User: What chemical problem does the acyl carrier protein of Brochothrix thermosphacta pose for a nanobody?

Model: The site is largely helical and mixes oily side chains with acidic ones. A binder has to cover the oily surface without stranding nearby charges away from water. All structures and binding effects here come from computation, not measurement.

User: Here are the sequences, each numbered straight through, with no antibody numbering scheme.

Target: MENEIKQIISDVSKVAMTEVHEDAELGNDLAIDSLDLLDVVTELEKKYQIDIPAEDMTDFITVKDIITAVQNTVKSNE

Starting nanobody: QVQLQESGGGLVQAGGSLRLSCAASRSIDDFALMNWYRQPPGMQRELVATIYIRGRIKYADSVKGRFTISRDRARNTVYLQMNSLKPEDTGVYYCNALEWDESRGQFVLYWGQGTQVTVSS

The predicted pose of the binder on its target:
Amino acid sequence: MENEIKQIISDVSKVAMTEVHEDAELGNDLAIDSLDLLDVVTELEKKYQIDIPAEDMTDFITVKDIITAVQNTVKSNE
Amino acid sequence: QVQLQESGGGLVQAGGSLRLSCAASRSIDDFALMNWYRQPPGMQRELVATIYIRGRIKYADSVKGRFTISRDRARNTVYLQMNSLKPEDTGVYYCNALEWDESRGQFVLYWGQGTQVTVSS
């Protein structure tokens, strides 16, 4: 799951997979813009058939925050 | 800063229709997405519909086929057309908008104050 999420971030945002580590800040370290981040969320929602709450998206600072939100949302749907 | 103002709520008989409006104080193209939520009496707020900036739309299962979210960019307004209303649709309807804040490097969420919808049997 974690590597699949990182791969989606890498592919959508055109950031090398080697740079997509958990502690990387989406804006400051990876320079991911808002449209790319929204596209990442959209692809993750499609892949896992989940709806990520907009409230959780306000907490997206690092790659780990995205991974955690997907994991928690998948777990809640079980 | 953004202000969101909902309007169009009211009392309607079951089977009726109502259109809610959410007017934004600036261009709705600034937002990654906008939502309609509702809070039934004594219950938690629940998602009703989402419209993304790129045009993707989602609905809660309970409203699919009856409700339609749309937008008018010229009026900076998002709508919720509610058809075949049921007493279960009663609640306070809230609009919100998700925006990327460049200075913080984060999404922020703006909420409206809500509009009451009451569906009588």

What happens with K58W, L98I, W100L and V108Y together?

Model: The binder's Lys58, in CDR2, forms salt bridges with target Glu45 and Asp51. In CDR3, Leu98 rests on target Met57, Trp100 covers Ser34 and Leu37, and Val108 grazes Thr58. This variant is far less likely to bind, by the model. It has no reliable pose, and no single mutation can be blamed.

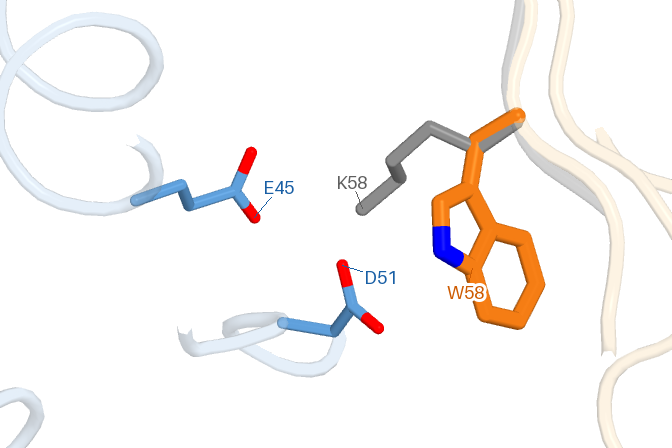
K58W is overlaid on the earlier design's pose near target Glu45 and Asp51, with the old side chain gray, the new one orange and target residues blue. The close-ups each come from a single predicted structure, whose polar contacts are dashed; the text follows the consensus of the predictions, so the two can differ.

User: And K58H alone?

Model: This replaces the lysine bridging target Glu45 and Asp51, and the model rates binding less likely. Histidine touches and hydrogen-bonds to Asp51, but both salt bridges go. Shorter and mostly neutral, it probably cannot satisfy two acids.

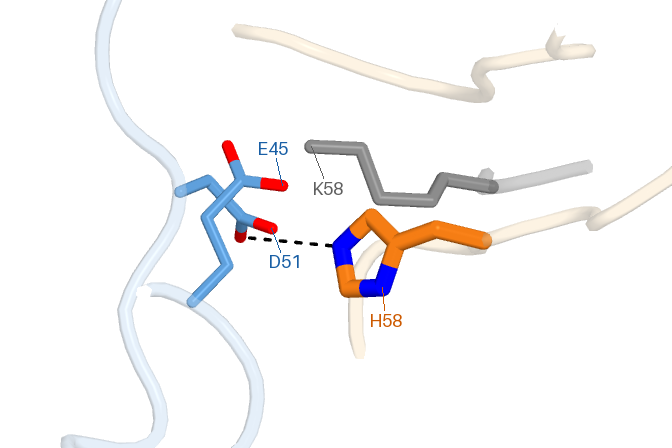
K58H is shown with target Glu45 and Asp51.

User: What about Q106S, in CDR3?

Model: Gln106 hydrogen-bonds to the backbone of target Thr58 and lies against Ile61. The predicted chance of binding is about the same, so glutamine stays. Serine hardly reaches either residue, which suggests those contacts contribute little.

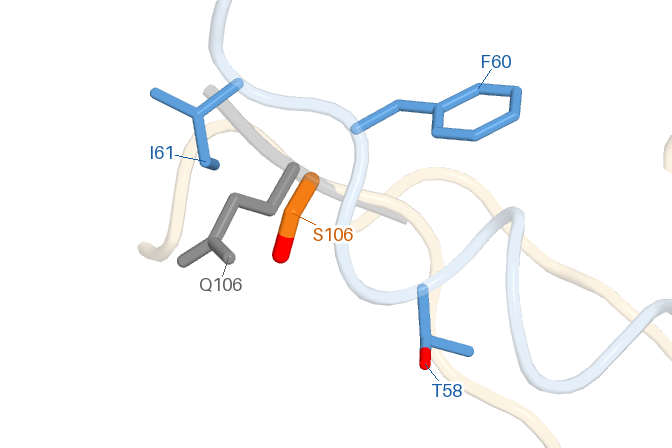
Q106S is shown with target Thr58, Phe60 and Ile61.

User: Does R104K matter?

Model: Arg104, also in CDR3, has no lasting contact with the target. The model sees essentially no change, and the mutation is not kept. Lysine preserves the charge and likewise makes no stable contact.

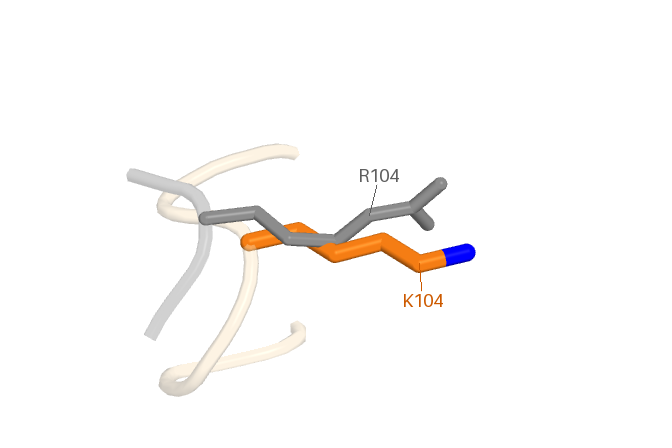
R104K is shown with no target residue close enough to draw.

User: How does N35Q fare?

Model: Asn35, in CDR1, only brushes target Ala54. By the model, this variant is more likely to bind, and it becomes the best design so far. Glutamine offers the same amide on a longer arm but still just brushes Ala54, so the contacts do not explain the gain.

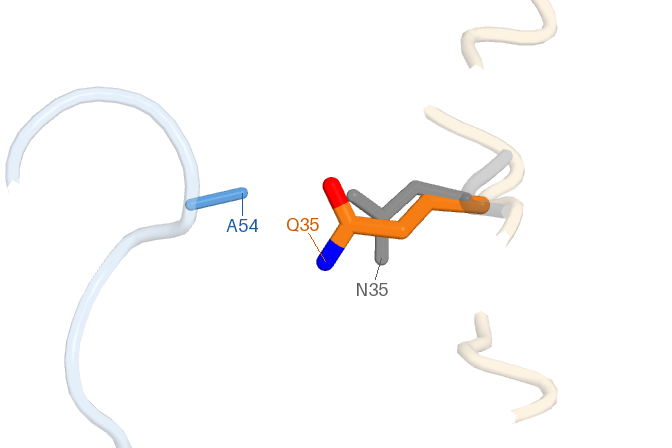
N35Q is shown with target Ala54.

User: With Gln35 in place, what about I53M, L98I, F107L and L109N?

Model: Ile53, in CDR2, skims target Leu35 and Leu38. In CDR3, Leu98 meets target Met57, Phe107 covers Leu37, Met57 and Thr58, and Leu109 lies on Ala54 and Glu55. Binding becomes far less likely in the model, with no dependable pose. Changing three neighboring hydrophobic contacts at once may undo their shared fit.

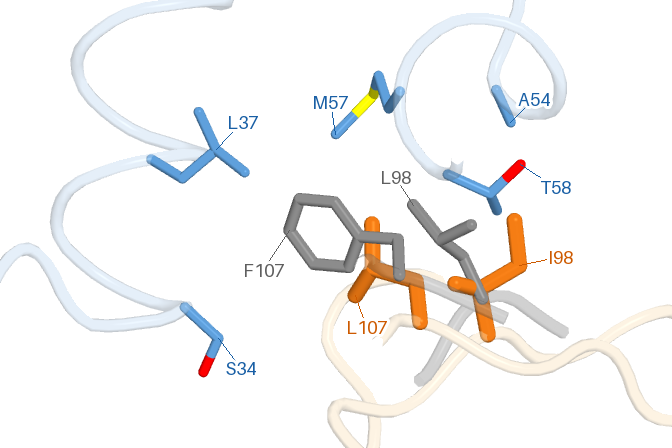
F107L and L98I are shown with target Ser34, Leu37, Ala54, Met57 and Thr58.

User: What does L98I do by itself?

Model: Leu98 sits against target Met57, and swapping it leaves the design less likely to bind, by the model. Isoleucine still reaches Met57, but the binder's Leu109 loses target Ala54. Branching nearer the backbone may disturb how these side chains nest.

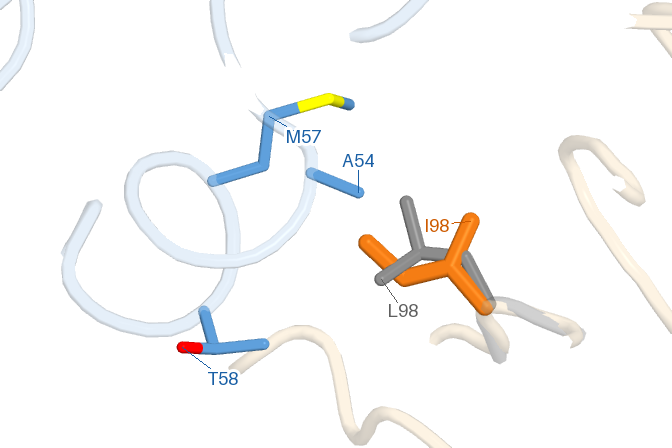
L98I is shown with target Ala54, Met57 and Thr58.

User: And L98F?

Model: The same leucine on target Met57 gives way to a ring. The model finds this variant far less likely to bind. Phenylalanine contacts target Ala54, Glu55 and Thr58 instead of Met57, and the binder's Leu109 again loses Ala54. Shape appears to matter here beyond oiliness.

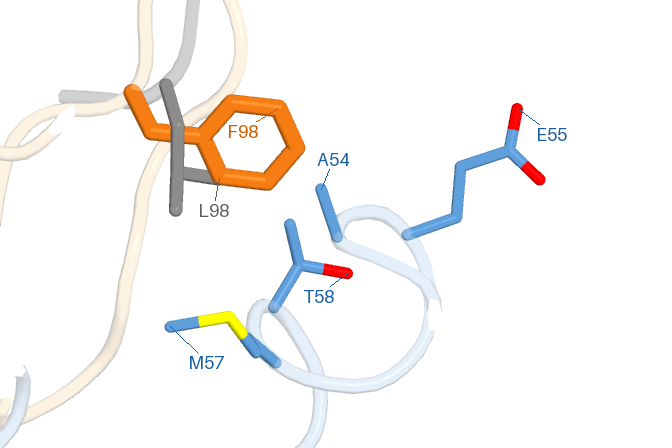
L98F is shown with target Ala54, Glu55, Met57 and Thr58.

User: What about A32I, L33K, Y52S and R56K together?

Model: In CDR1, Ala32 touches target Leu38, while Leu33 grazes Leu38 and Ala54. In CDR2, Tyr52 lies on target Leu38 and hydrogen-bonds to Glu45, and Arg56 hydrogen-bonds to Thr42 and pairs with Glu45. The set is predicted to be less likely to bind.

Ile32 adds target Ser34, Lys33 pairs with Glu45, and the binder's Phe107 gains Phe60. However, Ser52 keeps only Leu38, and Lys56 scarcely reaches Thr42. The lost CDR2 bonds may outweigh the gains, though the individual effects cannot be separated.

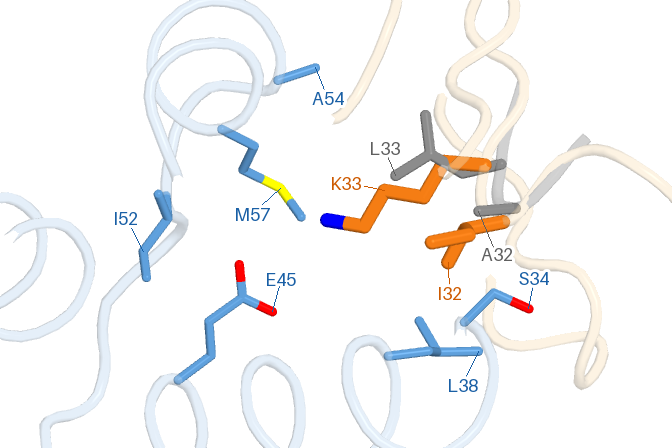
L33K and A32I are shown with target Ser34, Leu38, Glu45, Ile52, Ala54 and Met57.

User: How about A32Y?

Model: Ala32 offers just a methyl group to target Leu38. With tyrosine, modelled binding is less likely. The ring contacts target Ser34, Leu35 and Leu38 and hydrogen-bonds to Ser34, while the binder's Gln106 loses its bond to Thr58. That bond seemed dispensable, so its loss may just signal a shift caused by the bulky ring.

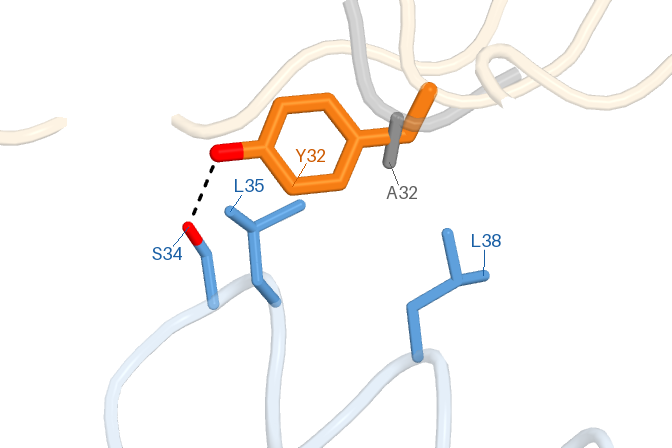
A32Y is shown with target Ser34, Leu35 and Leu38.

User: What does W100R do?

Model: Trp100 covers target Ser34 and Leu37. The mutation makes binding less likely, by the model. Arginine touches Ser34 and Leu35 instead, the binder's Phe107 gains Ser34, and Gln106 loses its hydrogen bond. A flexible, charged chain is probably a poor substitute for a broad ring on this largely oily patch.

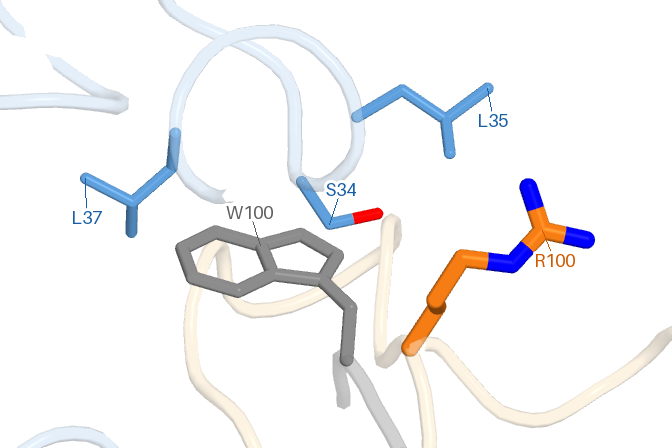
W100R is shown with target Ser34, Leu35 and Leu37.

User: And Y52D?

Model: Tyr52 leans on target Leu38 and hydrogen-bonds to Glu45. The model judges this variant more likely to bind, making it the best design so far.

Aspartate keeps Leu38 but not the hydrogen bond. The binder's Arg56 switches its salt bridge from target Glu45 to Asp39, and Arg54 settles against Asp39 too. Meanwhile, Ala32 slips off target Leu38 and Trp100 off Leu37. The small acid may help by positioning the two arginines around Asp39.

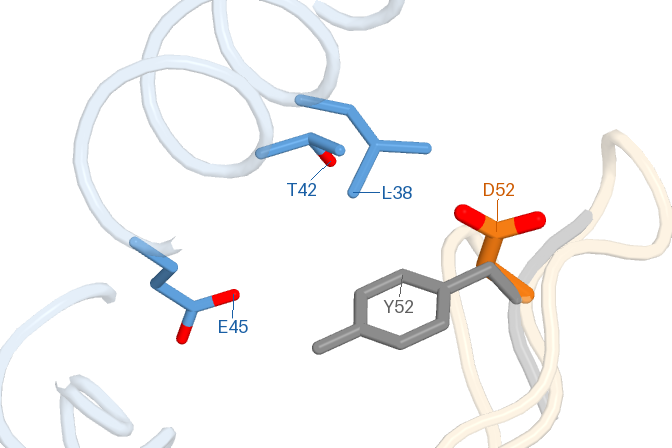
Y52D is shown with target Leu38, Thr42 and Glu45.

User: With Asp52 carried forward, what about R56P, L98Y, F107Y and L109E?

Model: Arg56 now engages target Asp39 and Thr42, and Leu98 touches Met57. Phe107 spans target Ser34, Leu37, Met57 and Thr58, while Leu109 lies on Ala54 and Glu55. Together, the mutations lower the predicted likelihood of binding.

Tyr107 adds hydrogen bonds to target Ser34, and Tyr98 leaves Met57 and bonds to the Glu55 backbone. Pro56 has no stable contact, and Glu109 hardly touches the target. The new bonds may not repay a lost salt bridge and an acid placed near target Glu55, but none of these effects is isolated.

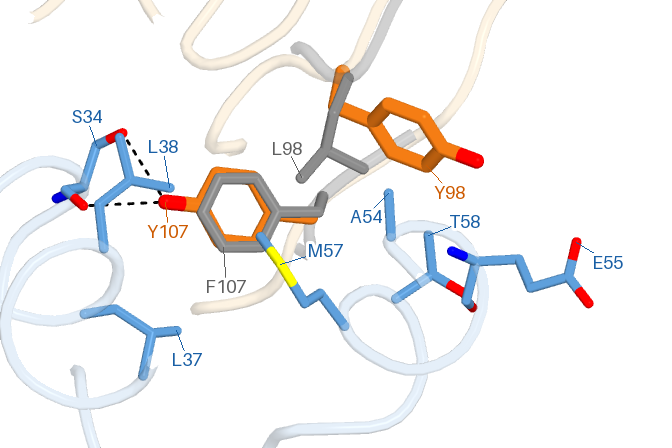
F107Y and L98Y are shown with target Ser34, Leu37, Leu38, Ala54, Glu55, Met57 and Thr58.

User: What happens with F107W?

Model: Phe107 lies across target Ser34, Leu37, Met57 and Thr58. The variant comes out less likely to bind in the model. Tryptophan touches the same residues, while the binder's Gln106 loses its hydrogen bond. The larger ring may nudge the loop without gaining a partner.

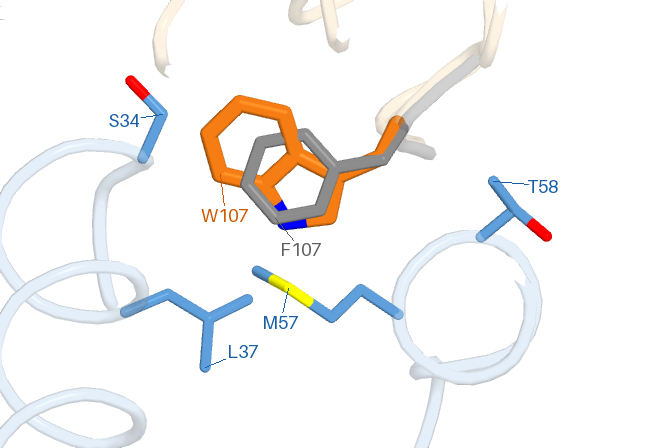
F107W is shown with target Ser34, Leu37, Met57 and Thr58.

User: And reversing a charge with R56E?

Model: Arg56 pairs with target Asp39 and rests on Thr42. By the model, the reversal makes binding less likely. Glutamate holds no lasting contact, and the binder's Arg54 no longer nestles against Asp39. Repulsion from the target's acids is a plausible cause.

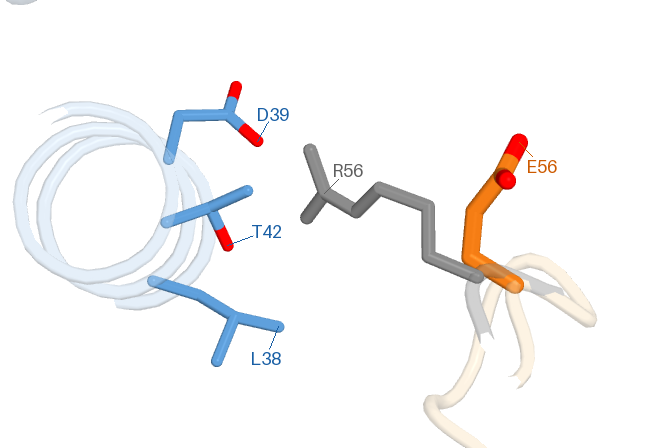
R56E is shown with target Leu38, Asp39 and Thr42.

User: What does R104K do in this newer background?

Model: Arg104 still has no regular partner on the target. Predicted binding is about as likely as before, so arginine stays. Lysine finds no partner either, as expected for a position outside the interface.

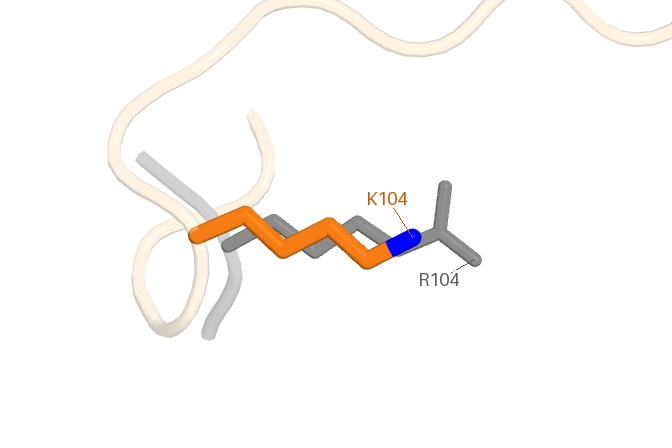
R104K is shown with no target residue near enough to appear.

User: What about A32I, E99T, R104K and V108A together?

Model: Ala32 now only grazes target Leu38. In CDR3, Glu99 and Arg104 make no stable contact, and Val108 brushes target Thr58. This combination is more likely to bind, by the model, and becomes the best design so far.

Ile32 sits against target Leu38, and the binder's Ile53 gains Leu35. Thr99 and Lys104 remain without partners, and Ala108 still brushes Thr58. Better coverage of the leucines could help, as could removing a negative charge near an acidic target. No mutation earns the credit alone, and A32I also appears in an earlier set that fares worse.

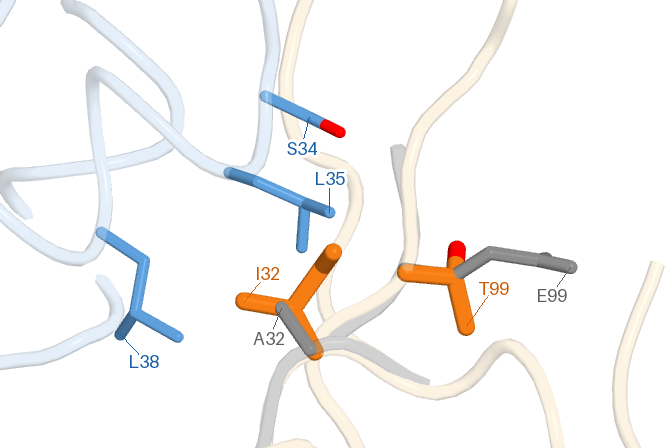
A32I and E99T are shown with target Ser34, Leu35 and Leu38.

User: Building on those four, what does F107N do?

Model: Phe107 still covers target Ser34, Leu37, Met57 and Thr58. The model makes this variant far less likely to bind. Asparagine offers only a hydrogen bond to Ser34. The binder's Ile32 gains target Ser34, but Trp100 loses it, and Gln106 loses Ile61. A small amide probably cannot replace the ring's hydrophobic coverage.

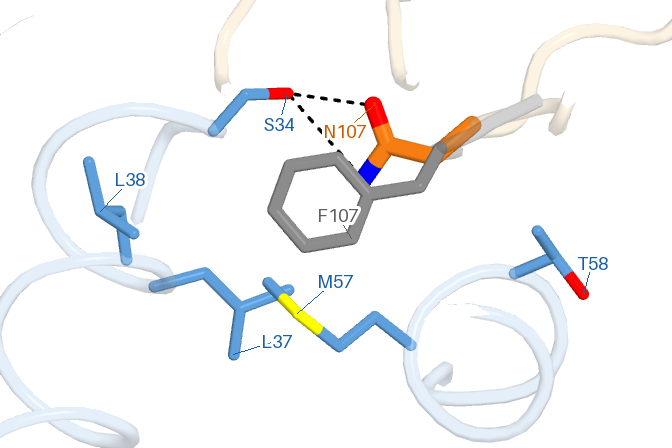
F107N is shown with target Ser34, Leu37, Leu38, Met57 and Thr58.

User: Which design is best overall?

Model: The one carrying A32I, N35Q, Y52D, E99T, R104K and V108A. By the model, it is far more likely to bind than the starting nanobody, and its interface is predicted with confidence.

Final nanobody: QVQLQESGGGLVQAGGSLRLSCAASRSIDDFILMQWYRQPPGMQRELVATIDIRGRIKYADSVKGRFTISRDRARNTVYLQMNSLKPEDTGVYYCNALTWDESKGQFALYWGQGTQVTVSS

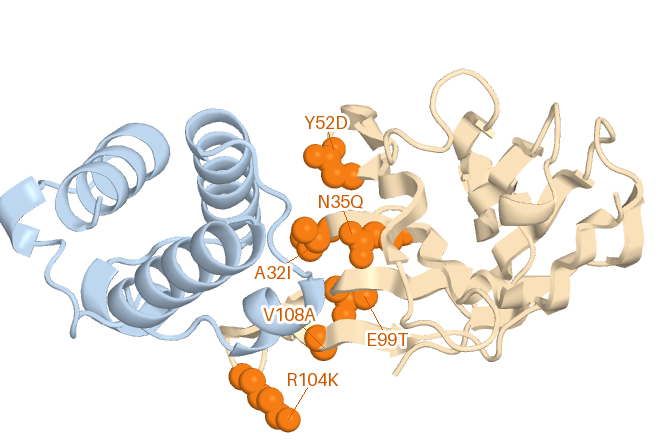
The whole final complex is shown with the target pale blue, the binder pale orange and side chains that differ from the start as orange spheres.

User: So what does this target want from a binder?

Model: The predictions favor well-fitted hydrophobic side chains beside positive charges. In CDR3, that means Phe107 across target Ser34, Leu37, Met57 and Thr58, Trp100 on Ser34 and Leu37, and Leu98 on Met57. The binder's Leu109 covers target Ala54 and Glu55, while Ile32 and Ile53 cover Leu38 and Leu35, though these three are never tested singly.

In CDR2, long basic side chains meet the target's acids: Lys58 pairs with Glu45 and Asp51, and Arg54 and Arg56 with Asp39. The model also prefers aspartate to tyrosine at binder position 52 and, for unclear reasons, glutamine at 35. Positions 104 and 106 tolerate the swaps tried.

The predictions argue against removing the positive charge at binder position 58 or reversing it at 56, reshaping Leu98, putting arginine at 100 or tyrosine at 32, and making Phe107 larger or small and polar. Extra contacts alone do not improve predicted binding, and keeping the hydrophobic fit and the salt bridges appears to matter more.